Designing a minibinder against ribosomal protein uL24

The target is uL24, a protein of the large ribosomal subunit, from the DPANN group of archaea. The sequence used may represent just one domain.

Target sequence: MVKWSKDWKASTRPRKQRNYRTRAPLHIKQKMLAAHLSKELRAKYSRRSIALRKGDKVKIARGQFRGKSGNITEVRVKEMKVAVEGIENIRKDGSKMPYMLEPSNLTVTELNIEDKRRKESLERKKGAK

Starting binder, a helical design of 78 residues: QRYRLSRRARRRLERELDEYIEELREAEEEYYDDAFEDFIGGVMDALEEERAGSDDFWPAVVDIALEGYEIAQRALNQ

Predicted complex (target, then binder):
């Protein structure tokens, strides 16, 4: 058996990386769009990150929109990015288009818990110590 | 190489992967996706500490986390 950590550290091959993305199940790809929880939410739910959903409220931690907050309006799994309410580019002709954000630049401040499965996941403890 | 990783970042990623695999062995299958969500948080923490380049940060998180997922799946199936 090749040691798993050695394989991981040595993986710099673009072809292998593309294969992982192609092979990953859809539900894993959707979970890849995860962002850190705020300190308050981390304490409340005992987790550091969560997959983003439409309706989650986020604060932008990095980039030109640093410090702004808004609700997620769109999740684009194929592009691995999300759109946030009010975060837009204005084109030269005056039209607006969403500025797509990378989840690593976001911090979740409020969670949309309308989905029962998500709510149960957030409130259920995985195995006691 | 696409991503240069310090010794410190690699050691943290190894701990995160070990913890992810152990969680999968202890958890019921309905919680496997939650374990992966936590693992991604660990990957982001490890790469942020290294201060990976801003234009490569998220692509690195994605690639490393998906590679870790595949490694964990193989370990679980052994």
């Amino acid at each position: 058996m090749v040691k798993w950590s050695k394989d991981w550290k040595a993986s710099t091959r673009p072809r292998k990386q593309r294969n992982y993305r192609t092979r990953a199940p859809l539900h894993i790809k959707q979970k890849m769009l995860a962002a850190h929880l705020s300190k308050e939410l981390r304490a409340k739910y005992s987790r550091r990150s969560i997959a983003l959903r439409k309706g989650d409220k986020v604060k932008i931690a990095r980039g030109q929109f640093r410090g702004k907050s808004g609700n997620i309006t769109e999740v684009r799994v194929k592009e691995m990015k999300v759109a946030v309410e009010g975060i837009e580019n204005i084109r030269k002709d005056g039209s607006k288009m969403p500025y797509m954000l990378e989840p690593s630049n976001l911090t979740v401040t409020e969670l949309n818990i309308e989905d029962k499965r998500r709510k149960e996941s957030l409130e259920r403890k995985k195995g006691a110590k | 190489q696409r991503y240069r990783l310090s010794r410190r970042a690699r050691r943290r990623l190894e701990r995160e992967l070990d913890e992810y695999i152990e969680e999968l062995r202890e958890a019921e299958e309905e919680y496997y996706d939650d374990a992966f969500e936590d693992f991604i948080g660990g990957v982001m923490d490890a790469l942020e500490e290294e201060r990976a380049g801003s234009d490569d940060f998220w692509p690195a998180v994605v690639d490393i986390a998906l590679e870790g997922y595949e490694i964990a799946q193989r370990a679980l199936n052994q």

The target's site spans helical residues W4, W8, Y20, I28, K31 and M32, strand residues A34 to H36 and S49 to A51, and loops carrying R47, R48 and E102 to S104. All structures and binding outcomes here come from computer prediction, and none is measured. Mutations are always in the binder, and each variant is built on the running best and compared with it.

1. Q: What does G41Q do in the second helix, where the glycine backbone hydrogen-bonds to target S49? A: Predicted binding is greatly reduced, and no reliable pose emerges. Glycine probably lets the helix lie close to the target's strands, leaving no room for glutamine.

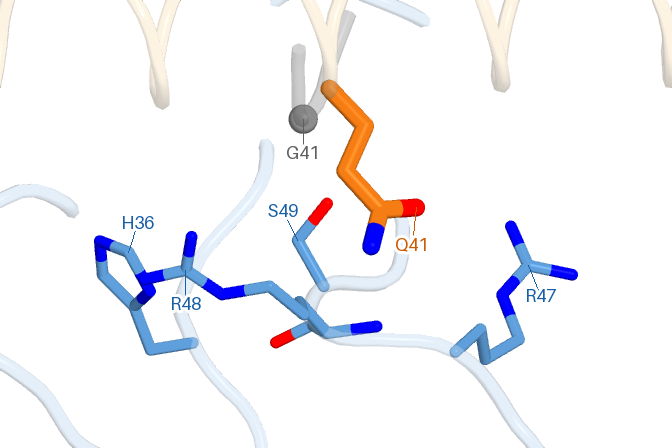
G41Q beside target H36, R47, R48 and S49, with the old side chain in gray, the new one in orange and target residues in blue. These views use one predicted model apiece and draw its polar contacts as dashes; the text counts only contacts that most of the models share.

2. Q: How does G41L, a nonpolar replacement for the same glycine against target S49, fare? A: It comes out far behind in the prediction, again without a dependable pose. Since polar and nonpolar side chains both fare badly, size is the likely problem.

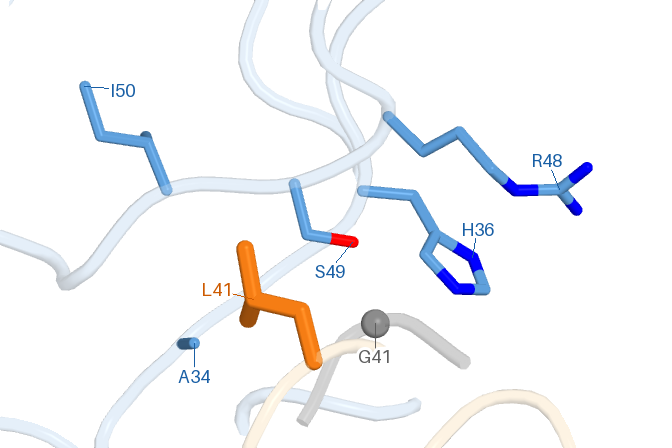
G41L near target A34, H36, R48, S49 and I50.

3. Q: What follows from W58F in the third helix, where tryptophan rests on target M32 and E102 to S104 and hydrogen-bonds to the M80 backbone? A: Predicted binding is essentially unchanged, and the running best stays. Phenylalanine loses the M32 contact and the hydrogen bond but still covers E102 to S104, suggesting that an aromatic ring on this loop suffices.

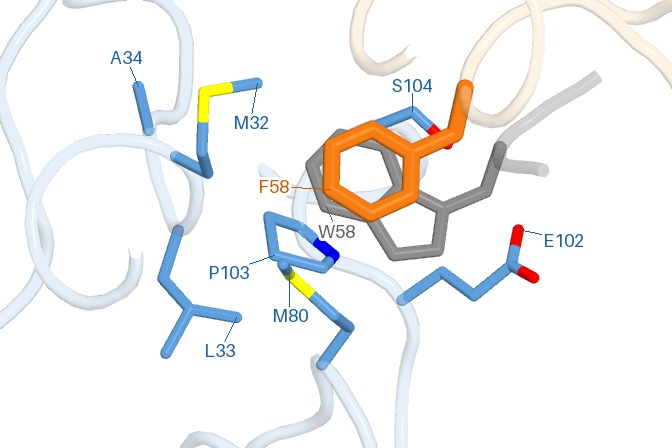
W58F among target M32, M80, E102, P103 and S104.

4. Q: What about Q1M, L17Q and D18P, where Q1 touches target T12, L17 lies on target W4 and D18 has no lasting partner? A: The combination is computed to be highly unfavorable and yields no trustworthy pose. Proline may disrupt the first helix and glutamine may spoil a hydrophobic contact, but their effects cannot be separated.

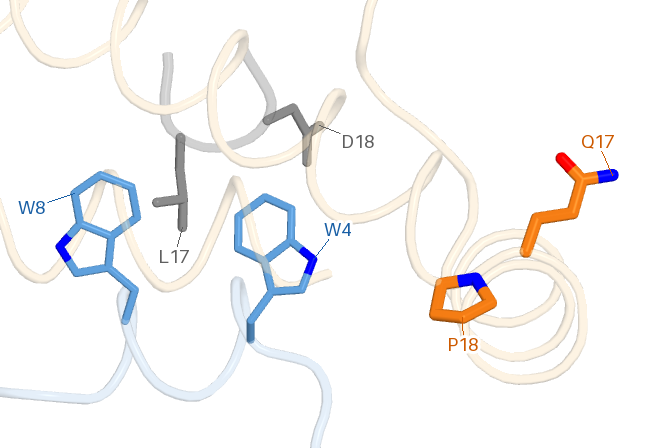
L17Q and D18P near target W4 and W8, with the variant laid onto the earlier design's pose.

5. Q: What is the effect of F57W, which enlarges a third-helix ring resting on target S104? A: The variant is a poorer predicted binder. Tryptophan still meets S104, and binder E23 gains contact with target K126, so the contacts do not explain the decline.

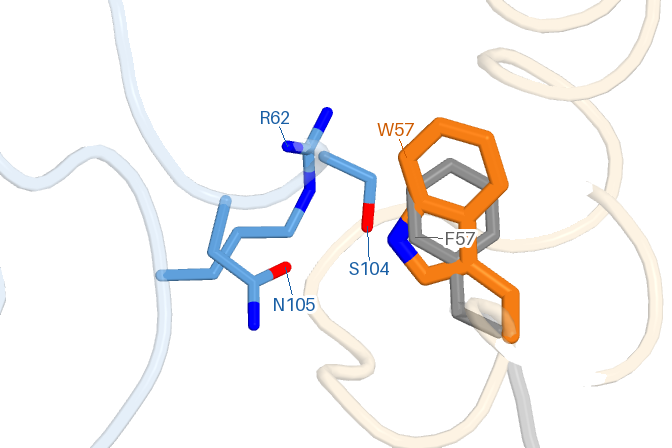
F57W near target R62, S104 and N105.

6. Q: What happens with A27N, at a loop alanine that has no steady contact with the target? A: Predicted binding is improved, and this becomes the running best. Asparagine has no steady partner either, so the contacts offer no explanation. It may suit the turn between the first two helices.

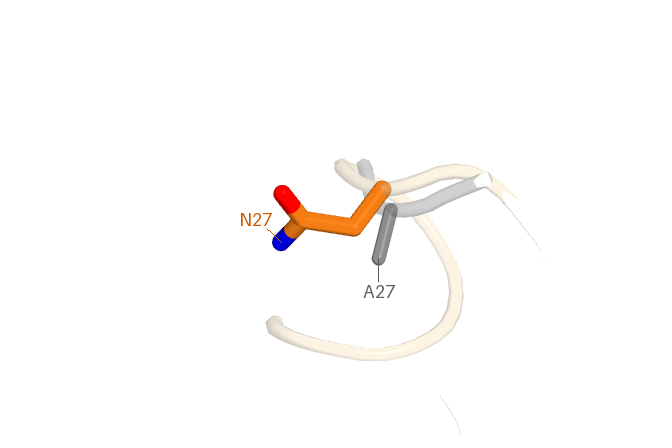
A27N, with no target residue close enough to be drawn.

7. Q: How do D33H, I64V and Y69S fare, replacing residues that lie against target K31, W8 and I28 respectively? A: Together they are predicted to be very harmful, and the binder finds no convincing pose. Removing an acid beside a lysine and shrinking side chains on hydrophobic partners could each contribute.

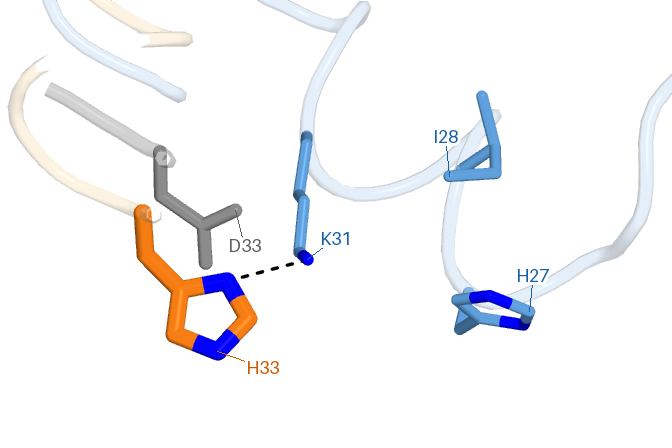
D33H beside target H27, I28 and K31.

8. Q: What does L13M do in the first helix, where leucine sits against target W8? A: It comes out behind in the prediction. Methionine keeps that contact, and binder E67 gains a hydrogen bond to target Y20. The contacts leave the drop unexplained, though branched leucine may fit more snugly.

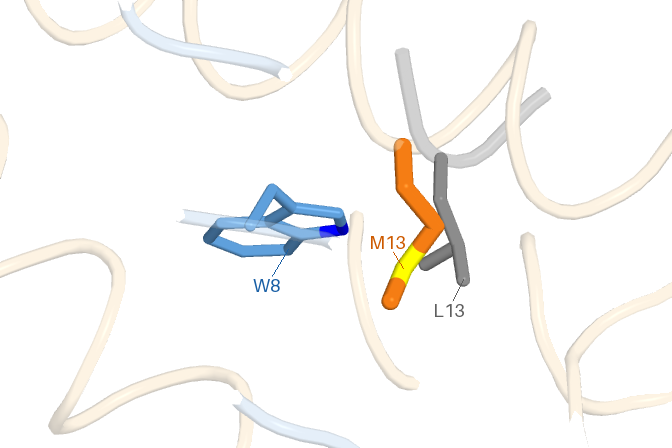
L13M next to target W8.

9. Q: What about E37Q in the second helix, where glutamate forms salt bridges with target K31 and R47, touches I50 and A51, and bonds through its backbone to S49? A: Predicted binding is sharply reduced. Glutamine keeps the S49, I50 and A51 contacts and hydrogen-bonds to the K31 and A51 backbones, but the salt bridges vanish. In this design, neutral bonds apparently cannot replace the charge pairing.

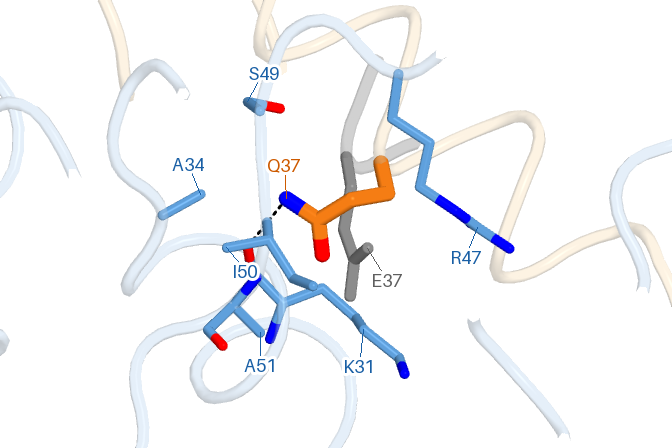
E37Q among target K31, R47, S49, I50 and A51.

10. Q: What results from G41Q, P59V and A65R, where G41 bonds to target S49, P59 grazes target R21 and A65 meets target M32? A: This is a much poorer predicted binder, with no reliable pose. G41Q does as much alone, so little can be learned about the other mutations.

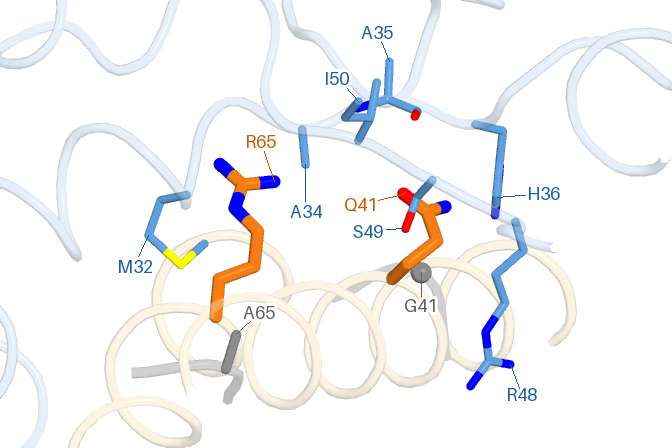
A65R and G41Q near target M32, A34, H36 and S49, with the variant laid onto the earlier design's pose.

11. Q: How do D38N, E48A and A52L fare, given that D38 and E48 form salt bridges with target R48 and R62, and A52 brushes R62? A: The set is computed to be unfavorable. N38 retains a backbone hydrogen bond to target R48, but both salt bridges go, and binder A48 and L52 find no steady partners. Lost charge pairing is a plausible cause, though no mutation is isolated.

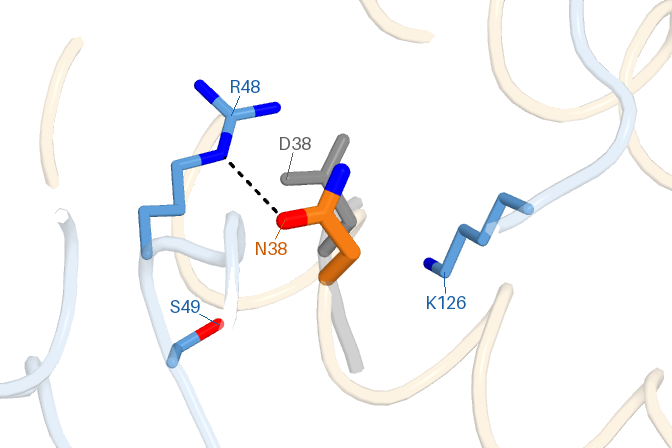
D38N near target R48, S49 and K126.

12. Q: What do E23D, D33E and I40T do, where E23 lacks a regular partner, D33 touches target K31 and I40 lies on target M32 and A34? A: Predicted binding is reduced. D23 just reaches target K126 and E33 meets H27 and K31, while T40 scarcely contacts M32 and A34. Weaker hydrophobic packing there may be responsible, although the mutations come together.

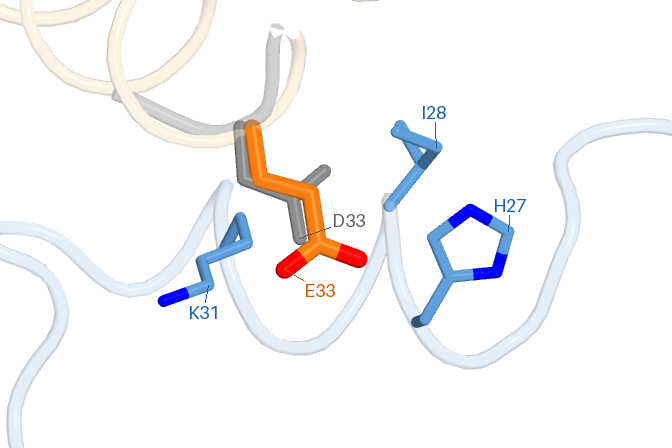
D33E beside target H27, I28 and K31.

13. Q: What about L17F, D38G and G42E, where L17 now rests on target W8, D38 forms a salt bridge and backbone bond with target R48, and G42 skims that arginine? A: The variant falls far behind in the prediction and has no dependable pose. Glycine removes a charge and may loosen the helix, while the larger residues may crowd the interface. No single cause can be assigned.

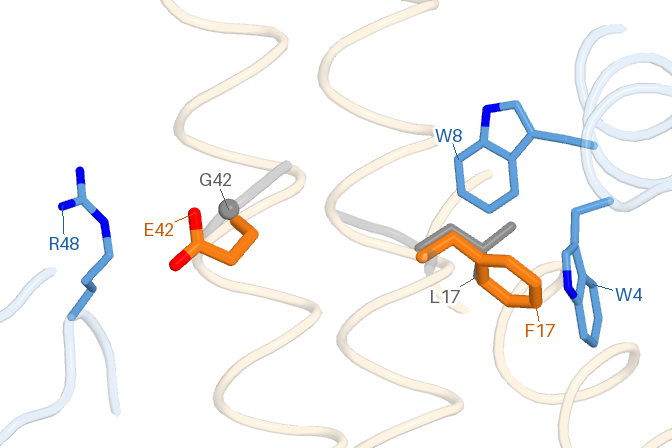
L17F and G42E near target W4, W8 and R48.

14. Q: What follows from E37Q, R51L and L66F, where E37 pairs with target K31 and R47, R51 has no steady partner and L66 touches target R21 and M32? A: This variant is a better predicted binder and becomes the running best, keeping N27 and all of these mutations. F66 spreads across target Y20, A24, P25, I28 and M32, while L51 has no lasting contact. Q37 hydrogen-bonds to target S49 and A51, and binder D33 now supplies a salt bridge to K31. Since E37Q alone is predicted to be very harmful, its companions apparently compensate. The broad packing of F66 is an attractive explanation, but it is not separated from R51L.

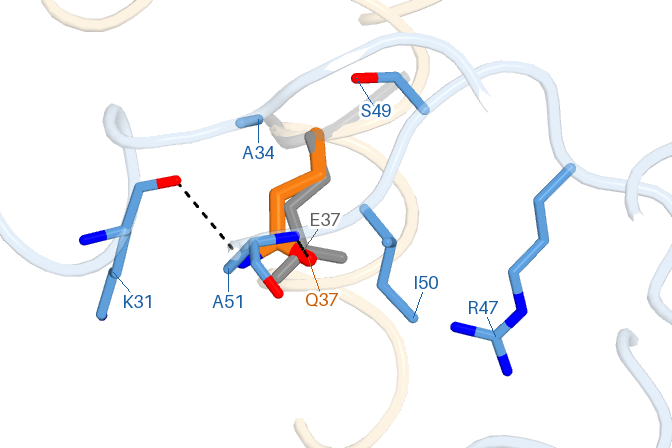
E37Q with target K31, R47, S49, I50 and A51.

15. Q: How do D38W, G42W and W58Q fare, where D38 pairs with target R48, G42 grazes it, and W58 covers target M80 and E102 to S104? A: They are computed to be strongly unfavorable. W38 reaches target S46, R47 and K126, and W42 lies on R48, but that arginine's salt bridges to binder positions 16 and 38 disappear. Q58 hydrogen-bonds to target M80 and S104 yet packs only against P103. Lost charge pairing and lost aromatic coverage may both matter.

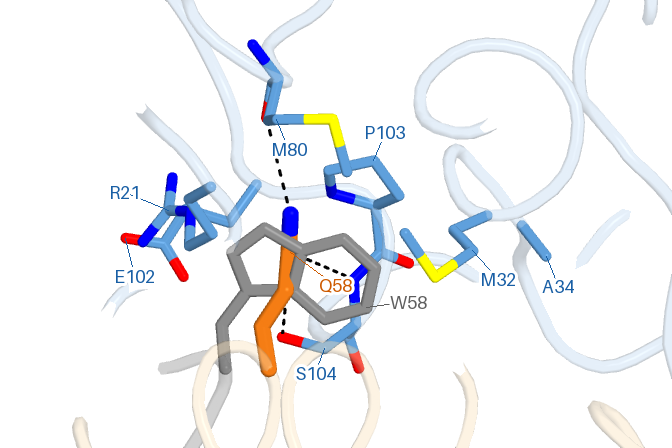
W58Q among target M32, M80, E102, P103 and S104.

16. Q: What happens with R10W, G41Q and I71W, where R10 has no regular partner, the G41 backbone now bonds to target H36, and I71 touches target D7 and W8? A: Predicted binding is greatly reduced, with no credible pose. This fits the crowding inferred for G41Q, so the tryptophans cannot be judged individually.

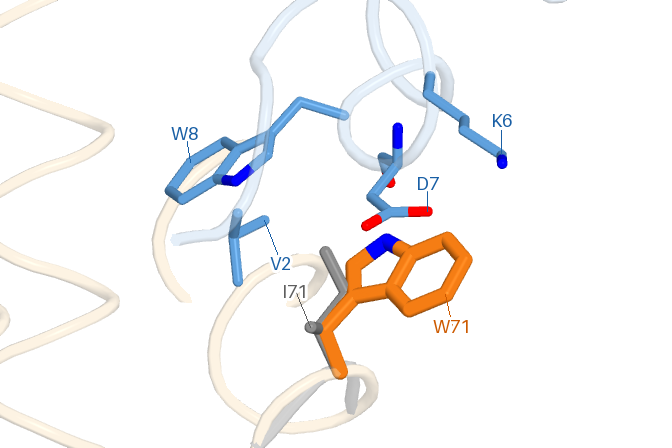
I71W near target V2, K6, D7 and W8, with the variant laid onto the earlier design's pose.

The overall best is variant 14, carrying A27N, E37Q, R51L and L66F. It is a far better predicted binder than the starting design, and its interface is modelled with confidence.

Final sequence: QRYRLSRRARRRLERELDEYIEELRENEEEYYDDAFQDFIGGVMDALEEELAGSDDFWPAVVDIAFEGYEIAQRALNQ

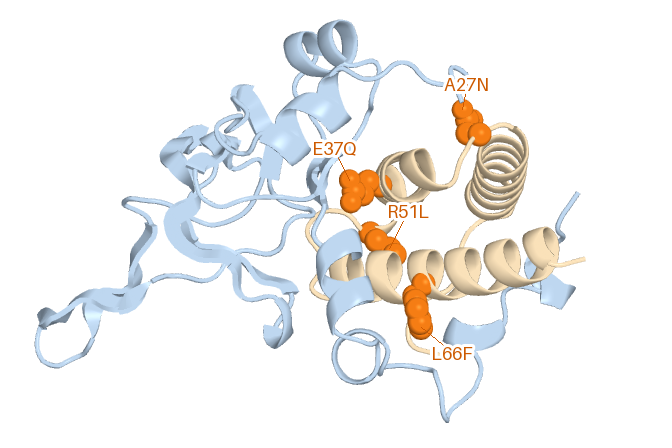
The whole final complex, with the target in pale blue, the binder in pale orange and side chains that differ from the start as orange spheres.

For this target, the predictions favor a second helix lying close to the strands, with glycine at binder position 41. Around it they favor acids facing the target's basic residues: D33 at target K31, D38 at target R48 and E48 at target R62, although these are tested only in combinations. Glutamine at position 37 comes out ahead only alongside L51 and F66.

The predictions also favor hydrophobic packing, with binder I40 on target M32 and A34, F66 across the patch from target Y20 to M32, and either tryptophan or phenylalanine at position 58 on target E102 to S104. They prefer leucine to methionine at 13, phenylalanine to tryptophan at 57, and asparagine to alanine at loop position 27. They argue against adding bulk at 41, removing salt bridges without compensation, and swapping hydrophobic contacts for small or polar side chains.